# Reading an antibody interface on a DNA binding protein

An aspartate sits in a loop of this DNA binding protein, with a glutamate on one side and an arginine on the other. An antibody Fv approaching it therefore meets both kinds of charge within a very short stretch. All structures here, and all effects on binding, come from a predictive model and are not measurements.

Target: MLARLPNVHYGSHMTTKTVGELVSEAIATEDRSEAWVAEQVGMSPSTLRRRIRRGGDFTAPELMRIAHALHIAPVTLLPDEFLSRSA

Starting Fv: VH: EVQLVESGGGLVQPGGSLRLSCAASGFTLSAVAIHWVRQAPGKGLEWVARIVTILGTTRYADSVKGRFTISADTSKNTAYLQMNSLRAEDTAVYYCAKKELGKYARFFDVWGQGTLVTVSS VL: DIQMTQSPSSLSASVGDRVTITCRASQDLDYDGYNSLAWYQQKPGKAPKLLIYWASTLQSGVPSRFSGSGSGTDFTLTISSLQPEDFATYYCQQGYDSPLTFGQGTKVEIK

The two are predicted to dock like this:
């Protein structure tokens, strides 16, 4: 694993995670199923899985709904490169 | 050598309070989730609460919501369970257990030896 | 909540016996291709000890006489040749969704 210094994330401290990976890890870390999250945010489970697999092609409102359903800060769903650009 | 050690159990009257500690060694609390699981005498395992220590997010069983508070002090590598308004049905051995932070790590790989809480007049 | 039902609640067996314990979940435990089911052993006065995760993966240091099988909603813990140290209570646990729940336990006693 090749890592930059990570910002705060769910899951392992990997600096190259996609939005999809971050969403999937947040769901797991918060002890939820993908099916439960899909229901909370108004998606089918298959749509949520597809979005995750495609690197996390969620809209901003979708990410906000996911973060709110999980009771986490939305910034935790953004990759390190979005957060560490000032370095 | 990864280890969890509970302390703070004892005898308390109904309506009383106790604070349990879960001291970790061999790993950093900020890298894991800490769960409390209890076992009433002669009964099975009941999940109580958990904290994802790096984020401070908490979850509670319905039976303890509003009465118990889980927290962590990463400088002491220790998690806590503050138990208020204790009831007789809270009598149990309380275990802390470690769960890795990963989408597939859905199990408790390390457990403490437990601390007994007895709630009795 | 996902209910976990173990069968039997207790059993008596002799050293050397093959022992099978079942665990049924109230819904499918498949999480992204992994069955989110773990097995624990607990001896009197001791903490639970992880035996198996992902339904069939043996935890490091656990004897190979322990095995897990099953998928979806139906799971089995097998002890191929029961040893004196295996007399304990066994619990299954689902990790699919909150709250994380345990089966009621199966007590394995010496005959």
């Amino acid at each position: 694993m090749l890592a930059r210094l990570p910002n705060v994330h769910y899951g392992s401290h990997m600096t190259t995670k996609t939005v999809g990976e971050l969403v999937s890890e947040a769901i797991a870390t918060e002890d939820r199923s993908e099916a439960w999250v899909a229901e909370q945010v108004g998606m089918s489970p298959s749509t949520l899985r597809r979005r995750i697999r495609r690197g996390g092609d969620f809209t901003a409102p979708e990410l906000m709904r996911i973060a709110h359903a999980l009771h986490i800060a939305p910034v935790t769903l953004l990759p390190d490169e979005f957060l560490s650009r000032s370095a | 050598e990864v280890q969890l050690v509970e302390s703070g159990g004892g005898l308390v009257q109904p309506g009383g309070s106790l604070r349990l500690s879960c001291a970790a060694s061999g790993f950093t609390l900020s890298a894991v989730a800490i769960h409390w699981v209890r076992q009433a005498p002669g009964k099975g395992l009941e999940w109580v609460a958990r904290i994802v220590t790096i984020l401070g997010t908490t979850r509670y069983a319905d039976s303890v919501k509003g009465r118990f508070t889980i927290s962590a002090d990463t400088s002491k590598n220790t998690a806590y369970l503050q138990m208020n308004s204790l009831r007789a049905e809270d009598t149990a051995v309380y275990y802390c257990a470690k769960k890795e932070l990963g989408k597939y790590a859905r199990f408790f790989d390390v457990w403490g030896q437990g601390t007994l809480v007895t709630v009795s007049s | 909540d996902i209910q976990m039902t173990q069968s039997p609640s207790s059993l008596s067996a002799s050293v050397g016996d093959r022992v099978t314990i079942t665990c049924r979940a109230s819904q499918d435990l498949d999480y992204d291709g992994y069955n989110s089911l773990a097995w624990y052993q607990q001896k009197p006065g001791k903490a639970p000890k992880l035996l198996i995760y992902w339904a069939s993966t043996l935890q490091s240091g656990v004897p190979s006489r322990f095995s897990g099988s099953g998928s979806g909603t139906d799971f089995t813990l097998t002890i191929s040749s029961l040893q004196p140290e295996d007399f304990a209570t066994y619990y299954c646990q689902q990790g699919y969704d909150s709250p994380l729940t345990f089966g009621q336990g199966t007590k394995v006693e010496i005959k």

Numbering runs sequentially along each chain. Antibody residues are marked VH or VL, and unmarked residues belong to the target.

The aspartate is Asp31. In the starting complex it forms salt bridges with VH Arg50 and VH Lys99, while Glu30 pairs with VH Arg50 and VH Arg59. CDR-L3 lies along Asp31, Arg32 and Ser33, and CDR-H3 reaches the preceding helix. Each mutant is built on the best design so far, the incumbent, and compared with it.

## VH R106D

Under VH R106D, the interface is predicted to become weaker. VH Arg106, in CDR-H3, packs against Ala28 and hydrogen bonds to the backbone of Arg32. With aspartate, the model cannot place the antibody reliably. A short acid probably lacks the reach, and it cannot donate a hydrogen bond to a backbone carbonyl. The starting design stays.

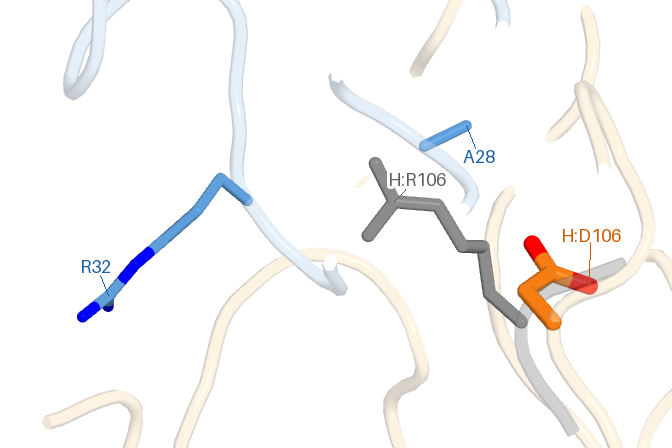
VH R106D near Ala28 and Arg32, with the old side chain in gray, the new one in orange and target residues in blue. Each close-up shows one of several predicted models, with close polar atoms joined by dashes; the description keeps to bonds found in a majority of the models.

## VH L101I

For VH L101I, predicted affinity shows no real departure from the incumbent. Leucine and isoleucine both just graze Thr29 from CDR-H3. Moving a branch in so lightly engaged a side chain seems to matter little, and leucine is retained.

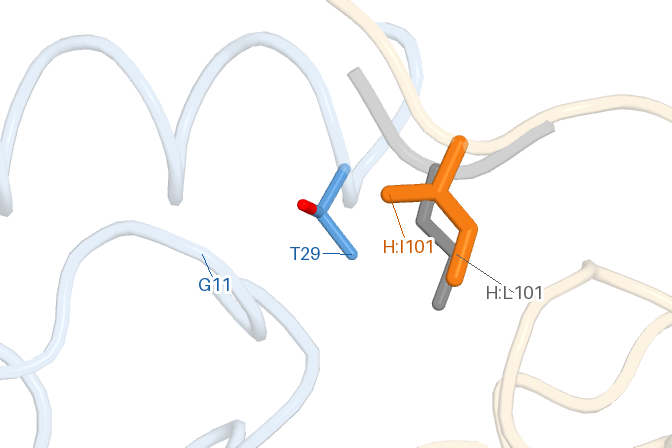
VH L101I with Gly11 and Thr29.

## VH R50Q, VH G102D and VL S98V

The model estimates that VH R50Q, VH G102D and VL S98V together greatly diminish binding. In the incumbent, VH Arg50 in CDR-H2 bridges Glu30 and Asp31, VH Gly102 brushes Ala28, and VL Ser98 in CDR-L3 shares a backbone hydrogen bond with Asp31.

The mutant has no trustworthy pose and is dropped. Neutral glutamine cannot form salt bridges, the new aspartate adds charge near an acidic patch, and valine may crowd the target loop. Any of these could be responsible.

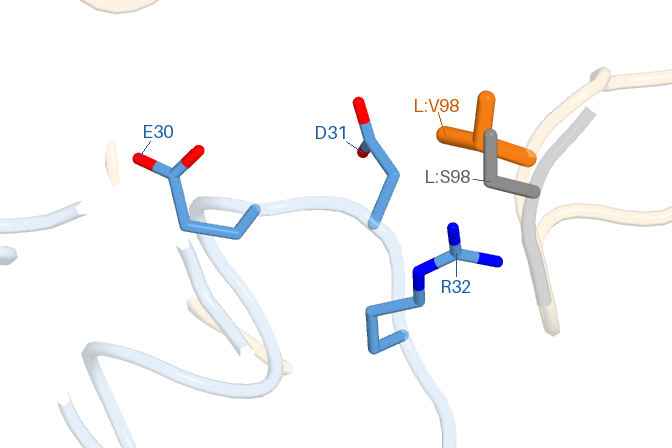
VL S98V, laid onto the earlier design's pose, with Glu30, Asp31 and Arg32.

## VH L29I, K99R and R106K

Carrying VH L29I, K99R and R106K, the antibody is predicted to be a weaker binder than the incumbent. VH Leu29, in CDR-H1, has no lasting target contact, but the two CDR-H3 residues do: VH Lys99 with Asp31, and VH Arg106 with Ala28 and Arg32.

The mutant's placement is uncertain, and it is set aside. Lysine and arginine share a charge but differ in reach and hydrogen bonding geometry. That may matter here, although no single change is isolated.

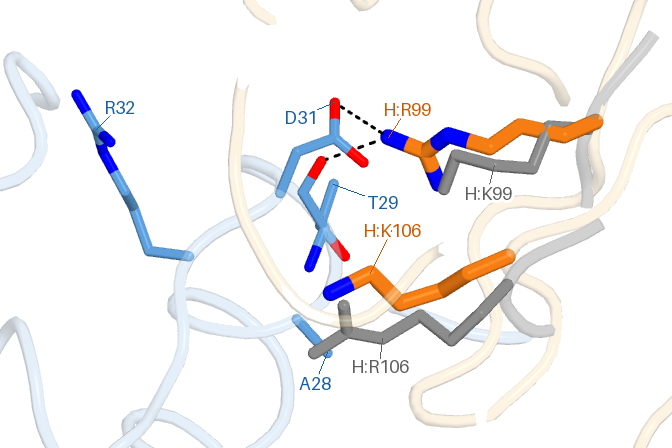
VH R106K and K99R with Ala28, Thr29, Asp31 and Arg32.

## VH R59Q

For VH R59Q, the model reports improved binding. VH Arg59, in CDR-H2, forms a salt bridge with Glu30 and a hydrogen bond to the Leu70 backbone. Glutamine gives up both and bonds to the Glu30 backbone, while VH Arg106 gains a hydrogen bond to the Ala28 backbone.

A salt bridge is not always a net benefit. Arg32 is nearby, so removing a positive charge may relieve repulsion. This mutant becomes the incumbent.

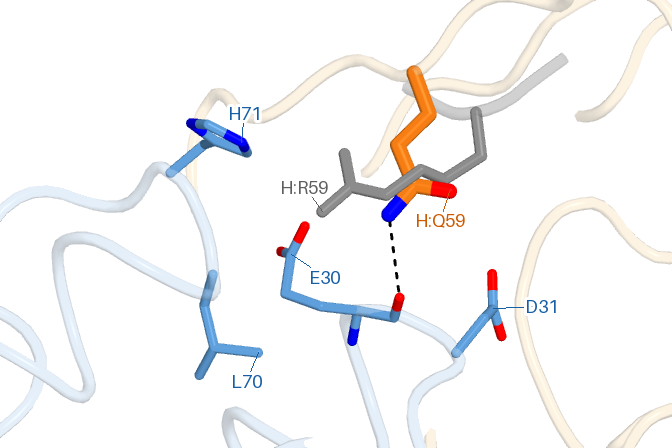
VH R59Q with Glu30, Asp31, Leu70 and His71.

## VL S98E

The VL S98E mutant, set against the incumbent, is predicted to be a far weaker binder. VL Ser98 rests against Asp31 and Arg32 and hydrogen bonds to both through its backbone. With glutamate, no dependable pose emerges. A longer, negative side chain so near Asp31 plausibly brings both crowding and repulsion. Serine stays.

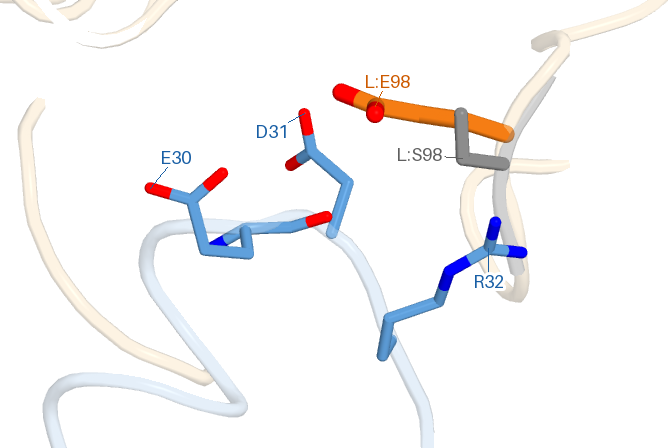
VL S98E, laid onto the earlier design's pose, with Glu30, Asp31 and Arg32.

## VH L55S, VH K99R and VL Y31R

Under VH L55S, VH K99R and VL Y31R, the modelled interface becomes much weaker. Beforehand, VH Leu55 in CDR-H2 lightly touches Thr29 and Glu30, VH Lys99 pairs with Asp31, and VL Tyr31 in CDR-L1 grazes Glu34.

The model cannot settle on a complex for this mutant, so the cause is open. It loses nonpolar surface in two loops and reshapes a partner of Asp31 all at once. The incumbent stands.

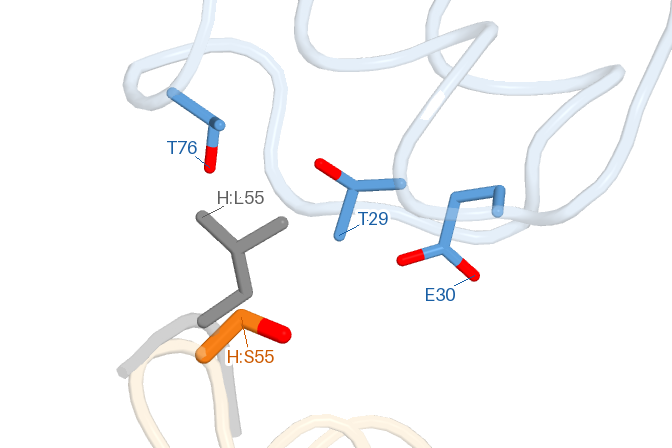
VH L55S, laid onto the earlier design's pose, with Thr29, Glu30 and Thr76.

## VL G95S

With VL G95S, predicted affinity improves over the incumbent. Neither residue at this CDR-L3 position holds a steady contact with the target. Elsewhere, VL Asp32 gains a salt bridge to Arg53, while VH Arg106 loses its bond to the Ala28 backbone and its packing on Asp31.

Serine is less flexible than glycine and may reposition the VL loops, though this is only an inference. The change is carried forward.

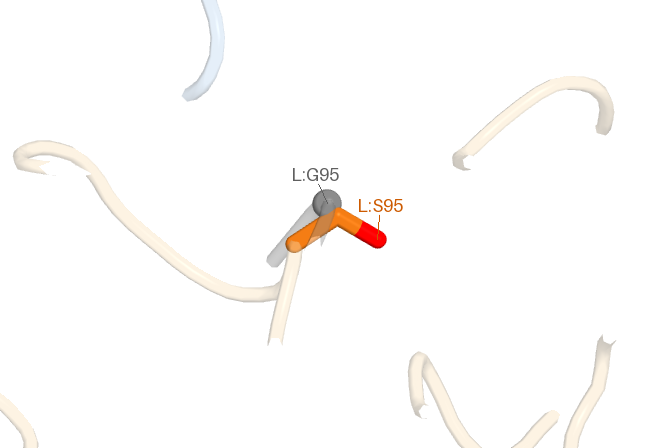
VL G95S, with no target residue close enough to be drawn.

## VH Q59M

The model estimates that VH Q59M boosts binding. Glutamine's hydrogen bond to the Glu30 backbone gives way to methionine packing against Arg32. VH Lys103 also gains packing on Glu25, and VL Ser98 adds a hydrogen bond to the Asp31 backbone.

Arginine has a hydrocarbon stem against which a flexible, uncharged side chain can lie. The progression from arginine to glutamine to methionine suggests that nonpolar contact suits this spot better than polar pairing. This is the new incumbent.

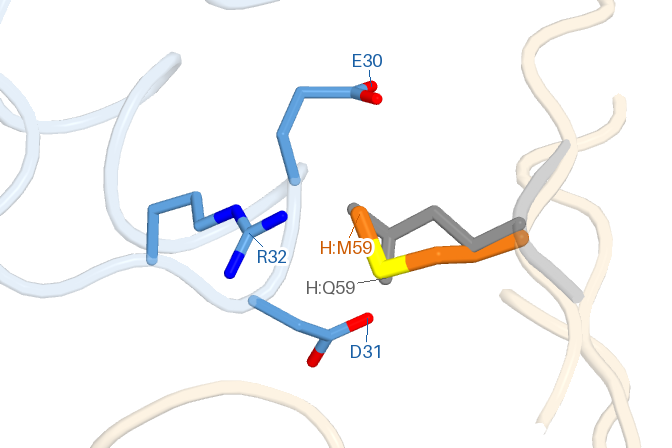
VH Q59M with Glu30, Asp31 and Arg32.

## VH E100Q

Carrying VH E100Q, the antibody is expected to bind more weakly than the incumbent. This CDR-H3 position makes no persistent target contact as either residue. Yet VH Leu101 and VH Gly102 lose their contacts with Thr29, and VH Leu55 leaves Ala3. The effect looks indirect, perhaps a shift of the loop in this background. The mutant is not kept.

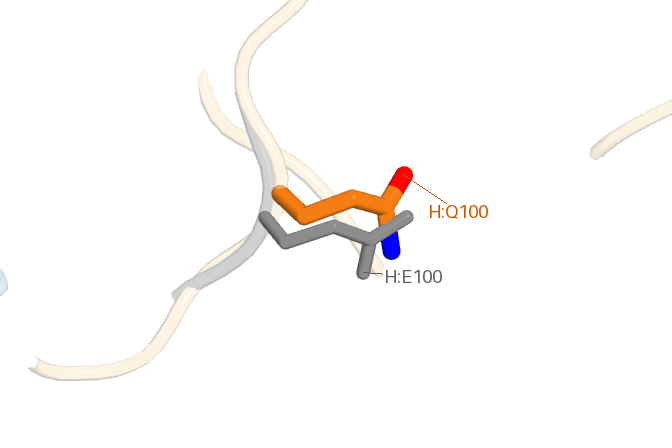
VH E100Q, with no target residue near enough to appear.

## VH M59R, K99R and L101I

For VH M59R, K99R and L101I, the model reports severely impaired binding. VH Arg59 places a positive charge close to Arg32, where methionine had packed. VH Arg99 keeps the Asp31 salt bridge and adds a bond to the Thr29 backbone, and VH Ile101 still packs on Thr29. VL Ser98 trades a hydrogen bond to Asp31 for packing, and contacts with Ala3 and Glu25 are lost.

Repulsion at VH position 59 fits the earlier single changes there. However, VH K99R has also appeared in other weaker mutants, never alone, so it may contribute. The incumbent is unchanged.

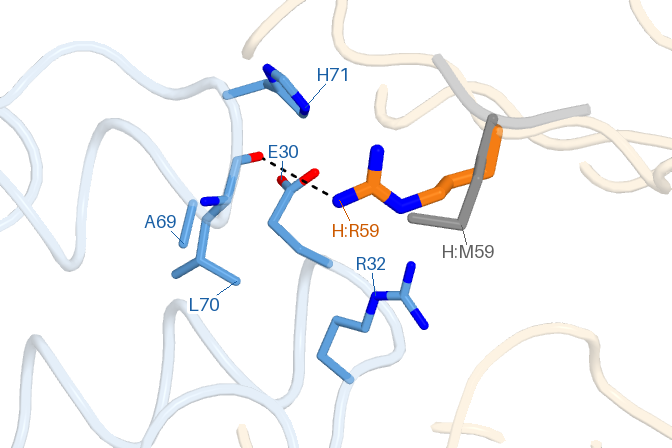
VH M59R with Glu30, Arg32, Ala69, Leu70 and His71.

## VL D97V

The VL D97V mutant is predicted to be about equivalent to the incumbent. Valine preserves this CDR-L3 residue's packing on Arg32 and Ser33, but loses the Arg32 salt bridge and the bond to the Ser33 backbone. VL Ser98 also loses a bond to Asp31, while VL Asp32 gains a salt bridge to Arg49. Either that gain compensates or packing matters most here. Aspartate remains.

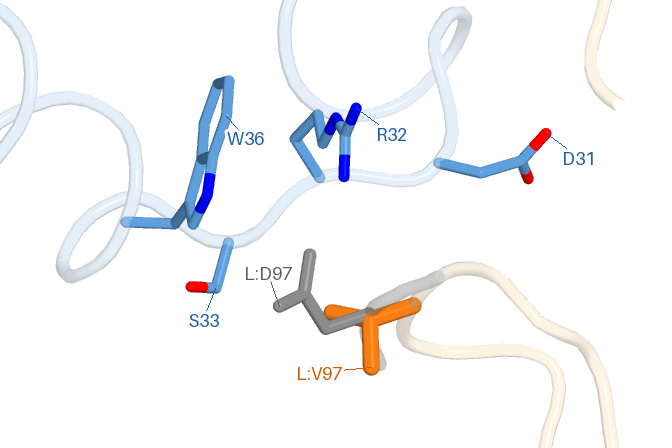
VL D97V with Asp31, Arg32, Ser33 and Trp36.

## VH E100Q, VH A105S and VL Y34K

Under VH E100Q, VH A105S and VL Y34K, the interface is predicted to become stronger. None of these CDR-H3 and CDR-L1 positions touches the target consistently, before or after. VH Arg106 regains its bond to the Ala28 backbone and VL Tyr31 gains one to the Arg32 backbone, while VH Lys103 lets go of Glu25.

VH E100Q alone was unfavorable, so one or both companions apparently offset it or alter its effect. The contacts do not show how. All three are carried forward.

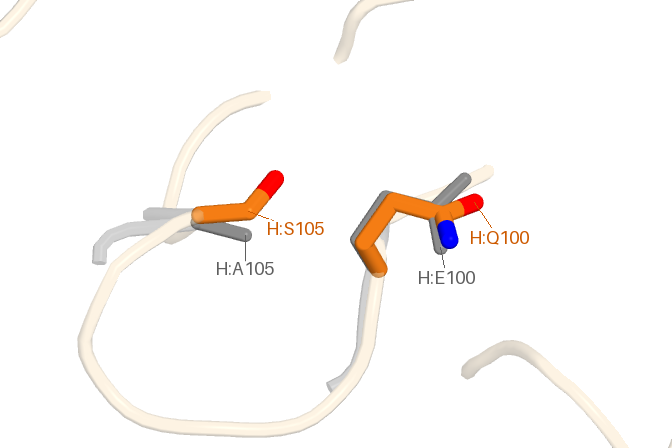
VH E100Q and A105S, with no target residue close enough to be shown.

## VH L55V, L101I and K103G

With VH L55V, L101I and K103G, predicted affinity declines sharply from the incumbent. VH Leu55 packs on Ala3 and Leu5, whereas valine only skims Ile72. VH Ile101 keeps Thr29 but loses leucine's contact with Pro6. Glycine removes the hydrogen bond from VH Lys103 to Ser24. VH Arg106 and VL Tyr31 also switch partners.

Lost reach toward the target's N-terminal segment and helix is a reasonable explanation. VH L101I was neutral earlier, but leucine had no Pro6 contact then, so none of the changes can be excluded. The mutant is discarded.

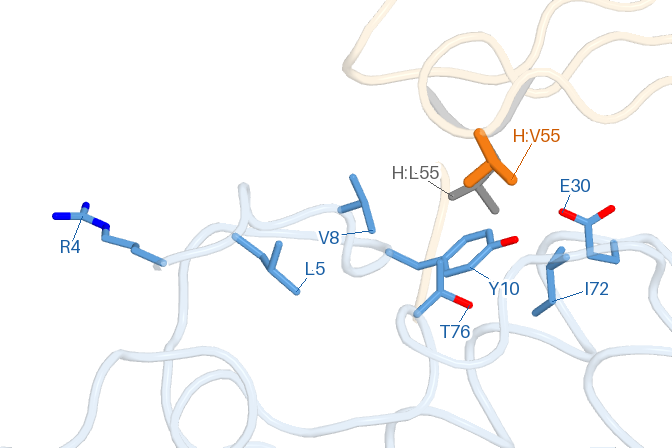
VH L55V with nearby target residues including Arg4, Leu5, Glu30 and Ile72.

## VL L100E

The model estimates that VL L100E greatly diminishes binding. VL Leu100, in CDR-L3, only just touches Asp31, yet the glutamate mutant cannot be positioned with confidence. An acid here would probably repel Asp31 or compete for its positive partners. Even a marginal contact can restrict which chemistry fits. Leucine stays.

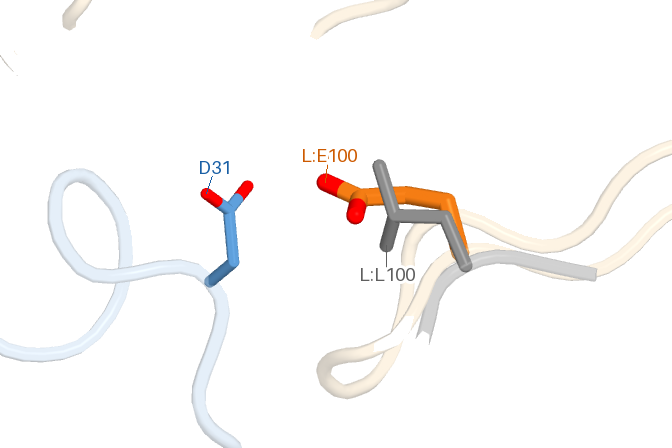
VL L100E, laid onto the earlier design's pose, with Asp31.

## The resulting design

The best design overall combines VH R59M, E100Q and A105S with VL Y34K and G95S. Its interface is modelled with confidence, and it is predicted to bind far better than the starting Fv.

Final Fv: VH: EVQLVESGGGLVQPGGSLRLSCAASGFTLSAVAIHWVRQAPGKGLEWVARIVTILGTTMYADSVKGRFTISADTSKNTAYLQMNSLRAEDTAVYYCAKKQLGKYSRFFDVWGQGTLVTVSS VL: DIQMTQSPSSLSASVGDRVTITCRASQDLDYDGKNSLAWYQQKPGKAPKLLIYWASTLQSGVPSRFSGSGSGTDFTLTISSLQPEDFATYYCQQSYDSPLTFGQGTKVEIK

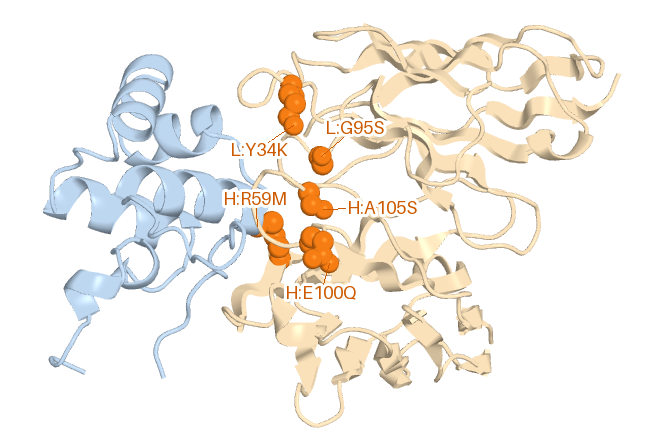
The whole final complex, with the target in pale blue, the antibody in pale orange and side chains that differ from the start as orange spheres.

## What this target wants

The predictions favor matching each part of the charged stretch separately. Glu30 and Asp31 are met by positive VH Arg50 and VH Lys99, supported by a hydrogen bond from VH Thr57 to Glu30. Beside Arg32, VH position 59 does best with uncharged, flexible methionine. Against Asp31, small VL Ser98 is favored, while VL position 97 accepts either aspartate or valine.

Around this center, the favored design uses VH Arg106 to reach Ala28, VH Lys103 to reach Ser24, and VH Leu55 and VH Leu101 to cover Ala3, Leu5, Pro6 and Thr29. VL Tyr31 lies against Ala28 and Ser33, and VL Asp32 pairs with Arg49 and Arg53. Several of these were changed only in groups or not at all, so their individual worth is less certain.

The predictions argue against acids at VL positions 98 and 100 or VH position 106, against arginine at VH position 59, and against shortening several contacting side chains together. They also reward some changes away from the contact surface, such as VL G95S, whose effects are best judged in the exact background where they will be used.